Side-chain replacements in a minibinder designed against a YlxR family protein

Target, a YlxR family protein from Bacillota: MRPKHVPVRTCIGCQMRRPKREMIRIVRTPKGEVMVDPTGKRSGRGTYICPVLECLETAFKKNRLGGALDCSIGEEDMKRLRTELEERIHELTIKGPTGGRG

Starting minibinder: SSPPAREFEDLKREVENLTKDEIDRYQRRMEELTPLLEKGYPDLMDEFDDLYMFFDEKAERLLQ

Structure prediction before any mutation:
Amino acid sequence: MRPKHVPVRTCIGCQMRRPKREMIRIVRTPKGEVMVDPTGKRSGRGTYICPVLECLETAFKKNRLGGALDCSIGEEDMKRLRTELEERIHELTIKGPTGGRG
Amino acid sequence: SSPPAREFEDLKREVENLTKDEIDRYQRRMEELTPLLEKGYPDLMDEFDDLYMFFDEKAERLLQ
């Protein structure tokens, strides 16, 4: 049986390659807006972060988001994005597909 | 257009009439193209994922 391809991307925090479905997508839309894309269906250039605080902290500390999206991101937008990503990570941790189901 | 973008366009055109004998070569071309698109043409990556899924389905049918 032929194995199916699973799309993988590099997390801009930890630099590990993982299935893109397991990560949070951030997108720069054609209009130039940068936002968290929960469904993965928004048009535009995307980048990915693992849903863990360590990867968020590293990506922001190293200022990798702008480079990955090929744009300058203002301080207000960075603050908003950090808050949204922290909330998304918290949601995934509490609801967690990983819960106690080992 | 550039060589990676041109290769992607070629792969899109060629998948329609893909034959069983071409499956391995087509897959190698997709694998070689992946890092080039990720580096230079990241905007194409989601469409590339869609093409790869279509190729996987077609290859599965051809190999039955």
């Amino acid at each position: 049986m032929r194995p199916k391809h699973v799309p993988v991307r590099t997390c801009i925090g930890c630099q590990m390659r993982r299935p893109k479905r397991e990560m949070i997508r951030i997108v720069r839309t054609p209009k130039g807006e940068v936002m968290v894309d929960p469904t993965g269906k928004r048009s535009g250039r995307g980048t990915y972060i693992c849903p863990v605080l360590e990867c968020l902290e590293t990506a922001f500390k190293k200022n990798r988001l702008g480079g990955a999206l090929d744009c300058s991101i203002g301080e207000e937008d960075m603050k908003r994005l950090r808050t949204e990503l922290e909330e998304r990570i918290h949601e995934l941790t509490i609801k967690g597909p990983t819960g106690g189901r080992g | 257009s550039s060589p990676p973008a041109r290769e992607f366009e070629d792969l899109k055109r060629e998948v329609e009439n893909l034959t069983k004998d071409e499956i391995d070569r087509y897959q190698r071309r997709m694998e070689e193209l992946t890092p080039l698109l990720e580096k230079g043409y990241p905007d194409l990556m989601d469409e590339f994922d869609d093409l790869y899924m279509f190729f996987d389905e077609k290859a599965e049918r051809l190999l039955q």

All structures and effects on binding described here were computed, and none was measured.

(1) Replacement of binder aspartate 10 to serine was annotated as roughly affinity-preserving in the prediction. Asp10, in the first helix, had no persistent contact with the target. The serine candidate could not be placed reliably, so its contacts gave no further explanation. The starting design remained the parent, the best design so far and the basis for the next candidate.

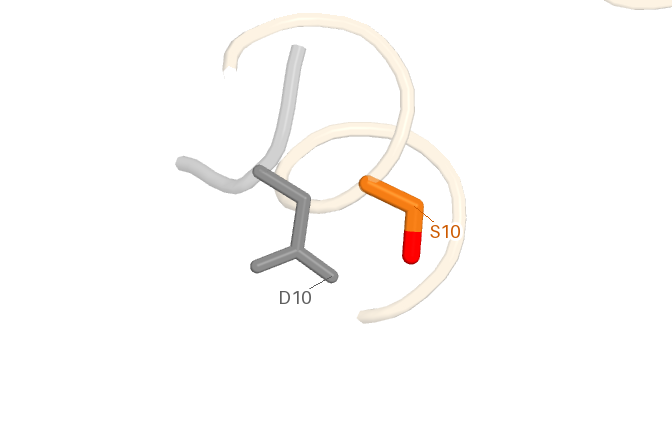
Binder aspartate 10 to serine, with the old side chain gray and the new one orange; target residues, blue in these close-ups, are too distant to be drawn here. Dashes in these pictures mark polar contacts in a single prediction; a bond that most other predictions lack is treated as absent in the text.

(2) Carrying arginine 25 to serine, glutamine 27 to glycine and aspartate 43 to serine, the modelled complex appeared less stable than the parent's. In the binder's second helix, Arg25 had made no lasting contact, while Gln27 had hydrogen-bonded to target Arg2. Asp43, in the third helix, had rested against target Arg45. Losing these side chains, or loosening a helix with glycine, may have been costly, but the binding geometry was uncertain and the effects could not be separated.

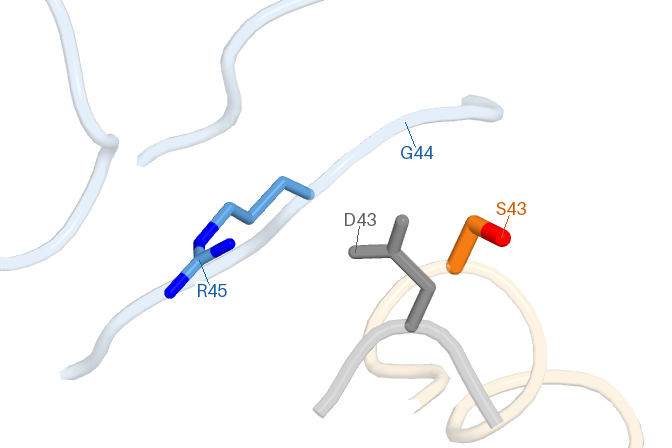
Binder aspartate 43 to serine, with target Gly44 and Arg45.

(3) The replacements glutamate 38 to arginine, aspartate 43 to asparagine and tyrosine 52 to asparagine together loosened the binder's predicted hold. In the parent, Glu38 formed a salt bridge with target Arg17, Asp43 lay against target Arg45, and Tyr52 against target His5. No dependable arrangement emerged for the candidate. Reversing one negative charge and removing another plausibly suited these arginines poorly, although loss of the aromatic ring could also have contributed.

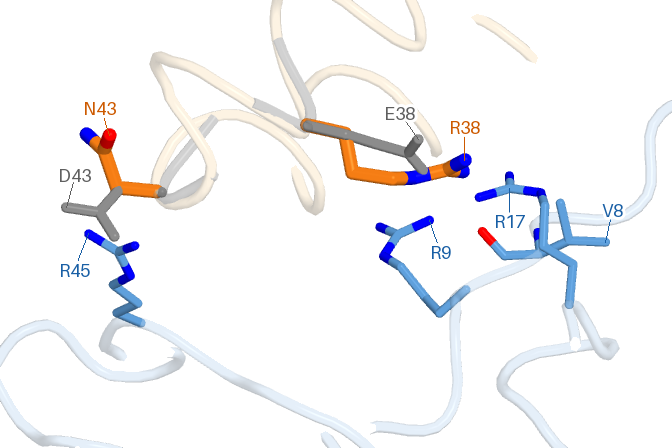
Binder glutamate 38 to arginine and aspartate 43 to asparagine, overlaid on the parent's pose, with target Val8, Arg9, Arg17 and Arg45.

(4) The computed outcome of methionine 45 to aspartate was a large gain in binding. Met45, in the third helix, had lain against target Arg9 and made a backbone hydrogen bond to it. Aspartate kept both interactions and added a salt bridge to the same arginine. Binder Glu38 also paired with Arg9, and binder Asp49 gained close contact with target Lys20. Better charge complementarity around Arg9 was a likely explanation. This candidate became the parent.

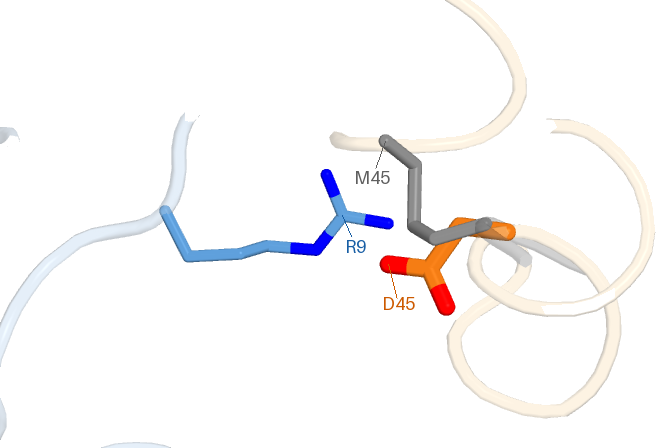
Binder methionine 45 to aspartate, with target Arg9.

(5) The candidate combining threonine 34 to serine, aspartate 45 to methionine and tyrosine 52 to phenylalanine was annotated as affinity-enhancing in the prediction. Thr34, in the second helix, had only grazed target His5, whereas Ser34 hydrogen-bonded to target Arg17. Phe52 lay against His5 as tyrosine had. The restored Met45 touched target Arg9 without the salt bridge or backbone hydrogen bond. Nearby, binder Pro35 settled against Arg17, and Glu38 exchanged its Arg9 salt bridge for packing on that residue and a hydrogen bond to the backbone of target Thr10. Binder Asp46 lost its bonds to target Arg25 and Tyr48. Closer seating of the second helix may have outweighed these losses, but no single replacement could be credited. All three were carried into the new parent.

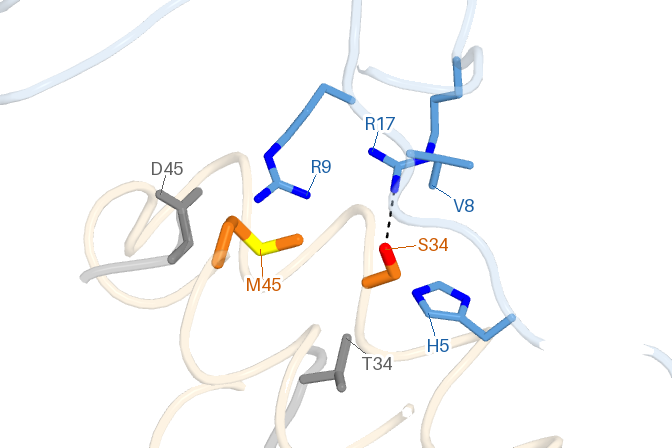
Binder aspartate 45 to methionine and threonine 34 to serine, with target His5, Val8, Arg9 and Arg17.

(6) With serine 34 to valine, glutamate 38 to threonine and proline 42 to alanine, the complex was predicted to be far less stable than the parent's. Ser34 and Glu38 had both engaged target Arg17, Glu38 had also held target Arg9 and Thr10, and Pro42 had abutted target Arg45. The candidate's position remained unresolved. Valine lacks a hydroxyl and threonine lacks glutamate's reach and charge, so several interactions were probably compromised at once.

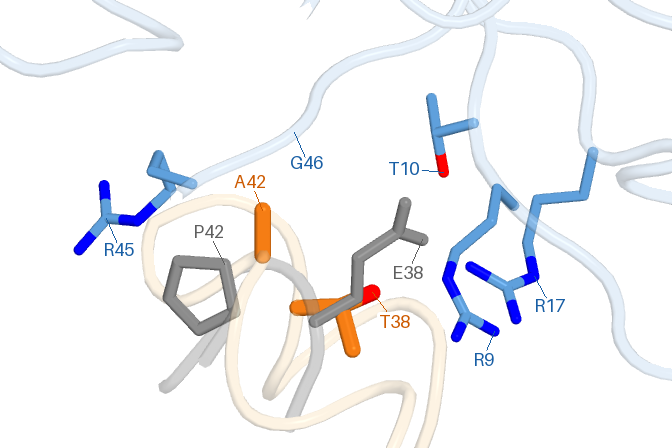
Binder glutamate 38 to threonine and proline 42 to alanine, overlaid on the parent's pose, with target Arg9, Thr10, Arg17, Arg45 and Gly46.

(7) Changing phenylalanine 52 to valine made the modelled hold much looser. Both residues contacted target His5 from the third helix, and the candidate even gained a salt bridge from binder Asp49 to target Lys20 and a hydrogen bond from binder Asp56 to His5. The contacts alone therefore did not explain the loss. A flat aromatic ring may cover histidine better than a small branched side chain, and valine is also less favorable in helices.

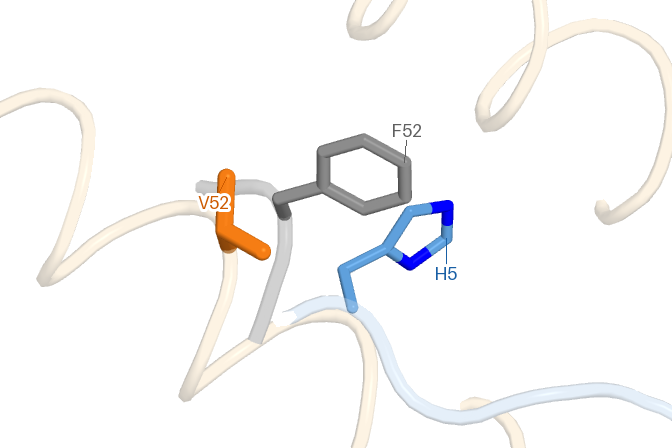
Binder phenylalanine 52 to valine, with target His5.

(8) The predicted outcome of proline 35 to tyrosine was no real change in binding. Pro35, in the second helix, had sat against target Arg17, which the larger tyrosine only brushed. This packing therefore seemed dispensable, perhaps because binder Ser34 and Glu38 still engaged the arginine. The parent was retained.

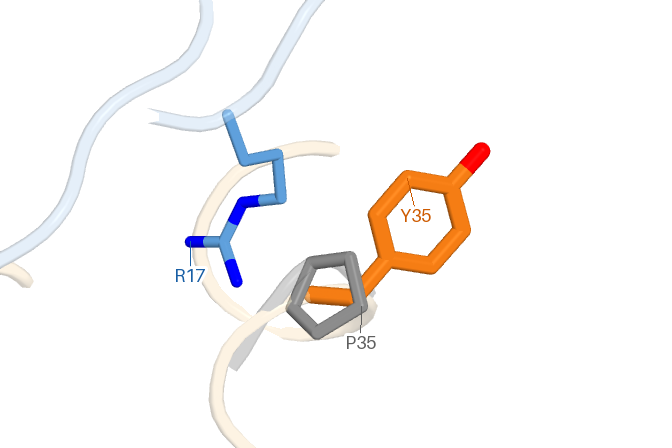
Binder proline 35 to tyrosine, with target Arg17.

(9) The candidate bearing proline 35 to valine, proline 42 to glycine and aspartate 56 to isoleucine was computed to be strongly affinity-lowering. Val35 and Gly42 made only marginal contact with target Arg17 and Arg45, respectively, where the prolines had packed. Ile56 leaned on target His5 but lacked aspartate's hydrogen bond to its backbone. The binder shifted, gaining the Asp49 salt bridge to target Lys20 but losing the bonds from Asp24 and Gln27 to target Arg2 and from Asp43 to Arg45. Since Pro35 had proved replaceable by tyrosine, the other two replacements were the likelier causes, though neither was isolated.

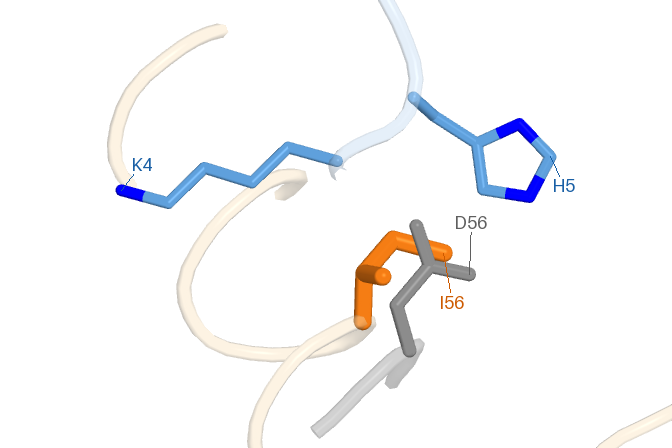
Binder aspartate 56 to isoleucine, with target Lys4 and His5.

(10) Carrying aspartate 43 to glutamate, the modelled complex appeared less stable than the parent's. Asp43 formed a salt bridge with target Arg45 in this parent, whereas Glu43 scarcely reached contact with it. The charge was unchanged, so the additional methylene probably misplaced the carboxylate. Together with the earlier serine and asparagine candidates, this was consistent with a preference for a short acidic side chain.

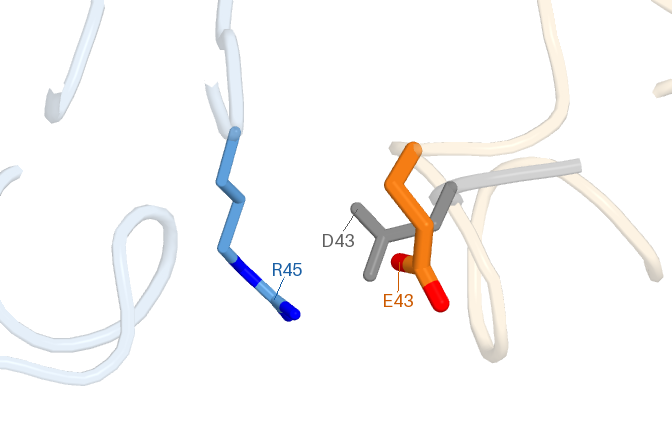
Binder aspartate 43 to glutamate, with target Arg45.

(11) Under isoleucine 23 to methionine, aspartate 46 to glutamate and phenylalanine 55 to glutamine, the predicted hold became much looser. Ile23, in the second helix, had packed against target Arg2, and Phe55, in the third, had touched it lightly. Neither new residue maintained a target contact. Glu46 preserved the salt bridges to target Arg9 and Lys20 and added one to target Arg25, while binder Asp49 gained one to Lys20. These extra charge pairs did not rescue the candidate, which may have suffered from the loss of nonpolar support around Arg2.

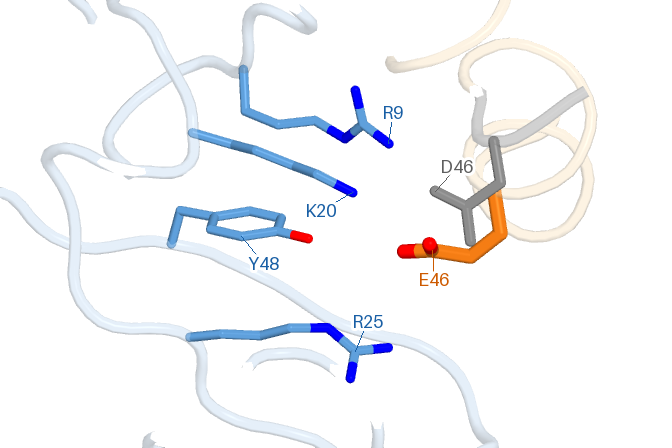
Binder aspartate 46 to glutamate, with target Arg9, Lys20, Arg25 and Tyr48.

(12) The computed outcome of aspartate 49 to glutamate was a large loss of binding. Asp49, in the third helix, had lain against target Pro7 and formed a salt bridge with target Arg9. Glutamate retained both and added a hydrogen bond to target His5, so the contacts did not account for the result. The longer chain may have been harder to accommodate in this part of the interface.

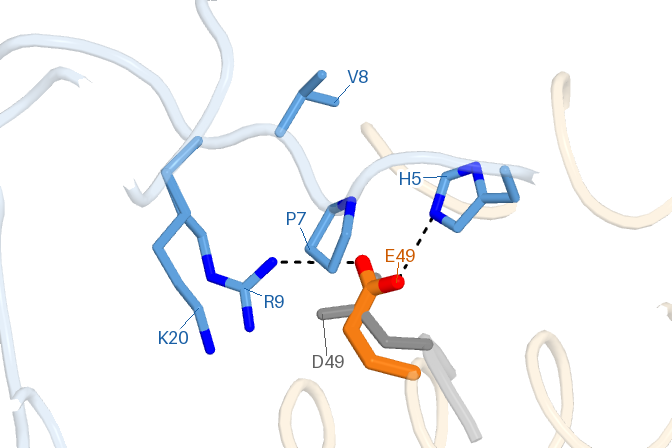
Binder aspartate 49 to glutamate, with target His5, Pro7, Val8, Arg9 and Lys20.

(13) Phenylalanine 55 to asparagine was annotated as strongly affinity-lowering in the prediction. The slight contact with target Arg2 disappeared, and binder Asp49 again paired with target Lys20. So small a contact hardly explained so large an effect. Phe55 may instead have supported the packing of the binder's own helices, a role that neither asparagine nor the earlier glutamine would fill well.

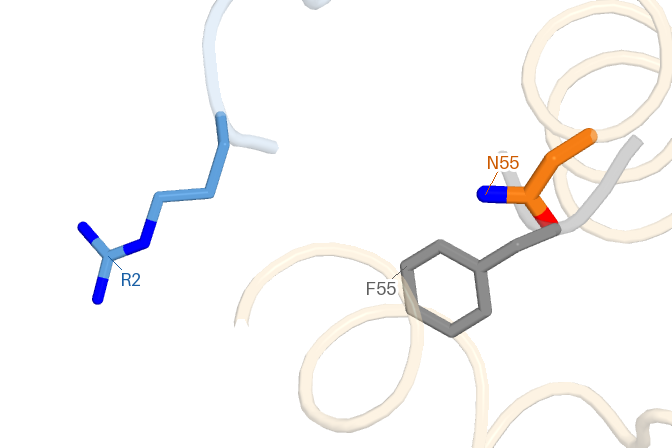
Binder phenylalanine 55 to asparagine, with target Arg2.

(14) With glutamate 38 to tyrosine, the complex was predicted to be far less stable than the parent's. Glu38 had packed against target Arg9 and Thr10, hydrogen-bonded to both the backbone and side chain of Thr10, and formed a salt bridge with target Arg17. The candidate could not be positioned with confidence. A bulky neutral ring presumably could not reproduce this network, and here the loss was attributable to position 38 alone.

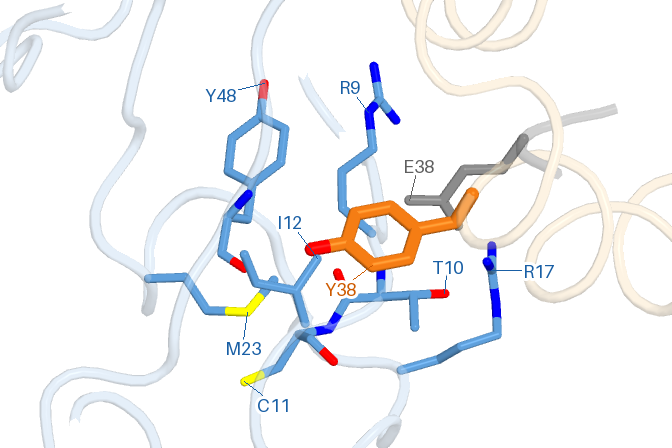
Binder glutamate 38 to tyrosine, overlaid on the parent's pose, with target residues including Arg9, Thr10 and Arg17.

(15) The replacements alanine 5 to isoleucine, glutamate 32 to alanine and serine 34 to histidine greatly loosened the modelled hold. Positions 5 and 32 had no sustained target contact before or afterwards. His34 only skimmed target His5 and Arg17, losing serine's hydrogen bond to the latter. Binder Pro35 also left Arg17, and Glu38 lost its hydrogen bonds to target Thr10, although Asp56 gained contact with target Lys4. The larger residue at position 34 may have disturbed the seating of the second helix, but indirect effects of the other two replacements were not excluded.

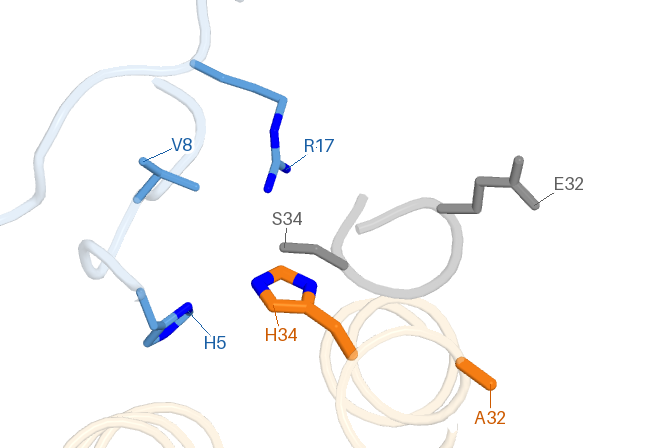
Binder serine 34 to histidine and glutamate 32 to alanine, with target His5, Val8 and Arg17.

(16) The predicted outcome of proline 42 to lysine was a large loss of binding. Pro42 had rested against target Arg45 from the start of the third helix, and the candidate yielded no trustworthy binding geometry. Lysine would bring positive charge near the arginine. Candidates containing neutral alanine or glycine here had also fared badly, albeit with other replacements, so proline's compact shape and rigid backbone may have mattered as well.

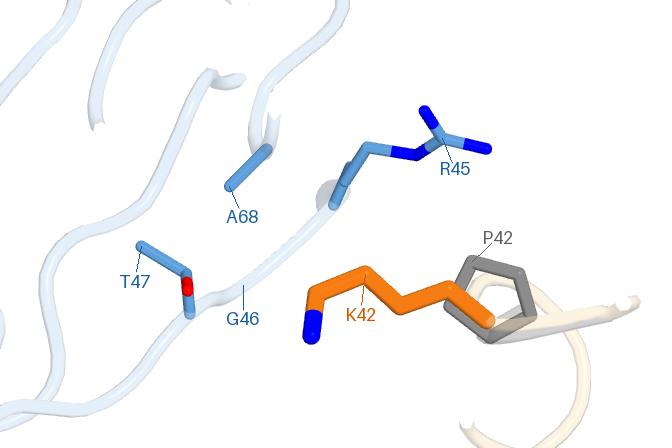
Binder proline 42 to lysine, with target Arg45, Gly46, Thr47 and Ala68.

(17) The candidate combining glutamate 38 to aspartate, proline 42 to arginine and phenylalanine 55 to asparagine was computed to be strongly affinity-lowering. Its placement was uncertain, leaving unknown the fate of the parent's contacts with target Arg9, Thr10 and Arg17 (Glu38), Arg45 (Pro42) and Arg2 (Phe55). Aspartate might have been too short to span the Glu38 network. However, Asn55 and a basic residue at position 42 had each been damaging alone, so no such conclusion could be drawn.

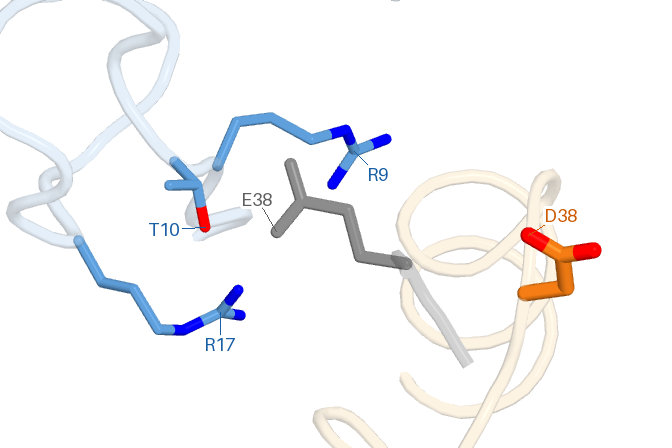
Binder glutamate 38 to aspartate, overlaid on the parent's pose, with target Arg9, Thr10 and Arg17.

(18) Carrying glutamine 27 to glutamate, the modelled complex appeared more stable than the parent's. The hydrogen bond to target Arg2 became a salt bridge, probably helping because it added complementary charge with almost no change in shape. Binder Asp49 gained its salt bridge to target Lys20 and Asp56 gained contact with target Lys4, while Leu63 lost contact with Arg2. The replacement was kept.

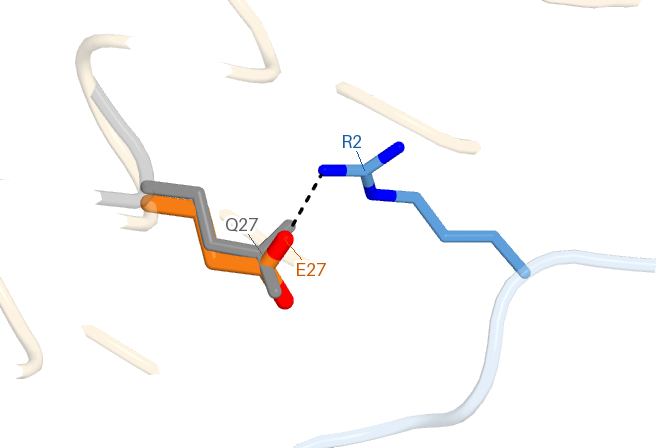
Binder glutamine 27 to glutamate, with target Arg2.

Candidate 18 was the best design overall, with a confidently modelled interface and predicted binding far better than that of the starting design. It differed from the start by glutamine 27 to glutamate, threonine 34 to serine and tyrosine 52 to phenylalanine.

Final minibinder: SSPPAREFEDLKREVENLTKDEIDRYERRMEELSPLLEKGYPDLMDEFDDLFMFFDEKAERLLQ

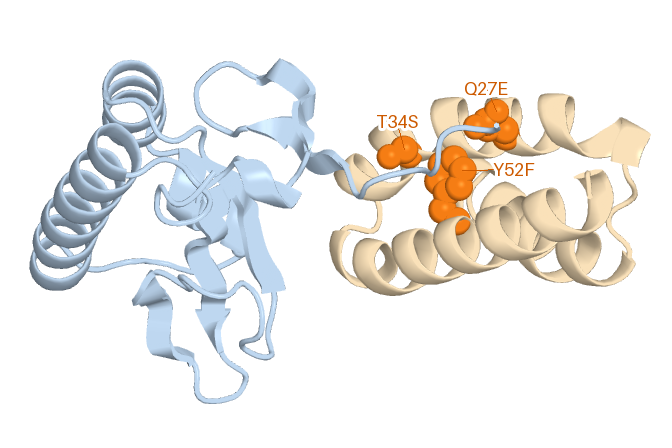
The final complex, with the target pale blue, the binder pale orange and the side chains that differ from the start as orange spheres.

The predictions favored a binder that met this basic surface with precisely placed acidic side chains from its second and third helices. Binder Asp24 and Glu27 paired with target Arg2, Asp43 with Arg45, Asp46 and Asp49 with Arg9 and Lys20, and Glu60 with Lys4. Binder Glu38 linked target Arg9, Thr10 and Arg17, aided by the small hydroxyl-bearing Ser34, and Asp56 bonded to the backbone of target His5. Aspartate at position 45 was favorable in isolation, although the best design had methionine there. Among nonpolar residues, the predictions favored an aromatic ring at position 52 against target His5, proline at 42 against Arg45, and phenylalanine at 55. Ile23 against Arg2 was also retained, though never tested alone, while position 35 tolerated tyrosine.

The predictions disfavored lengthening Asp43 or Asp49 to glutamate, placing basic residues opposite the target's arginines, replacing Glu38 and making position 55 polar. Less certainly, they disfavored larger residues at position 34. Additional contacts were not sufficient in themselves: the salt bridge from binder Asp49 to target Lys20 appeared in both improved and much poorer candidates, suggesting that side-chain length and fit mattered alongside charge.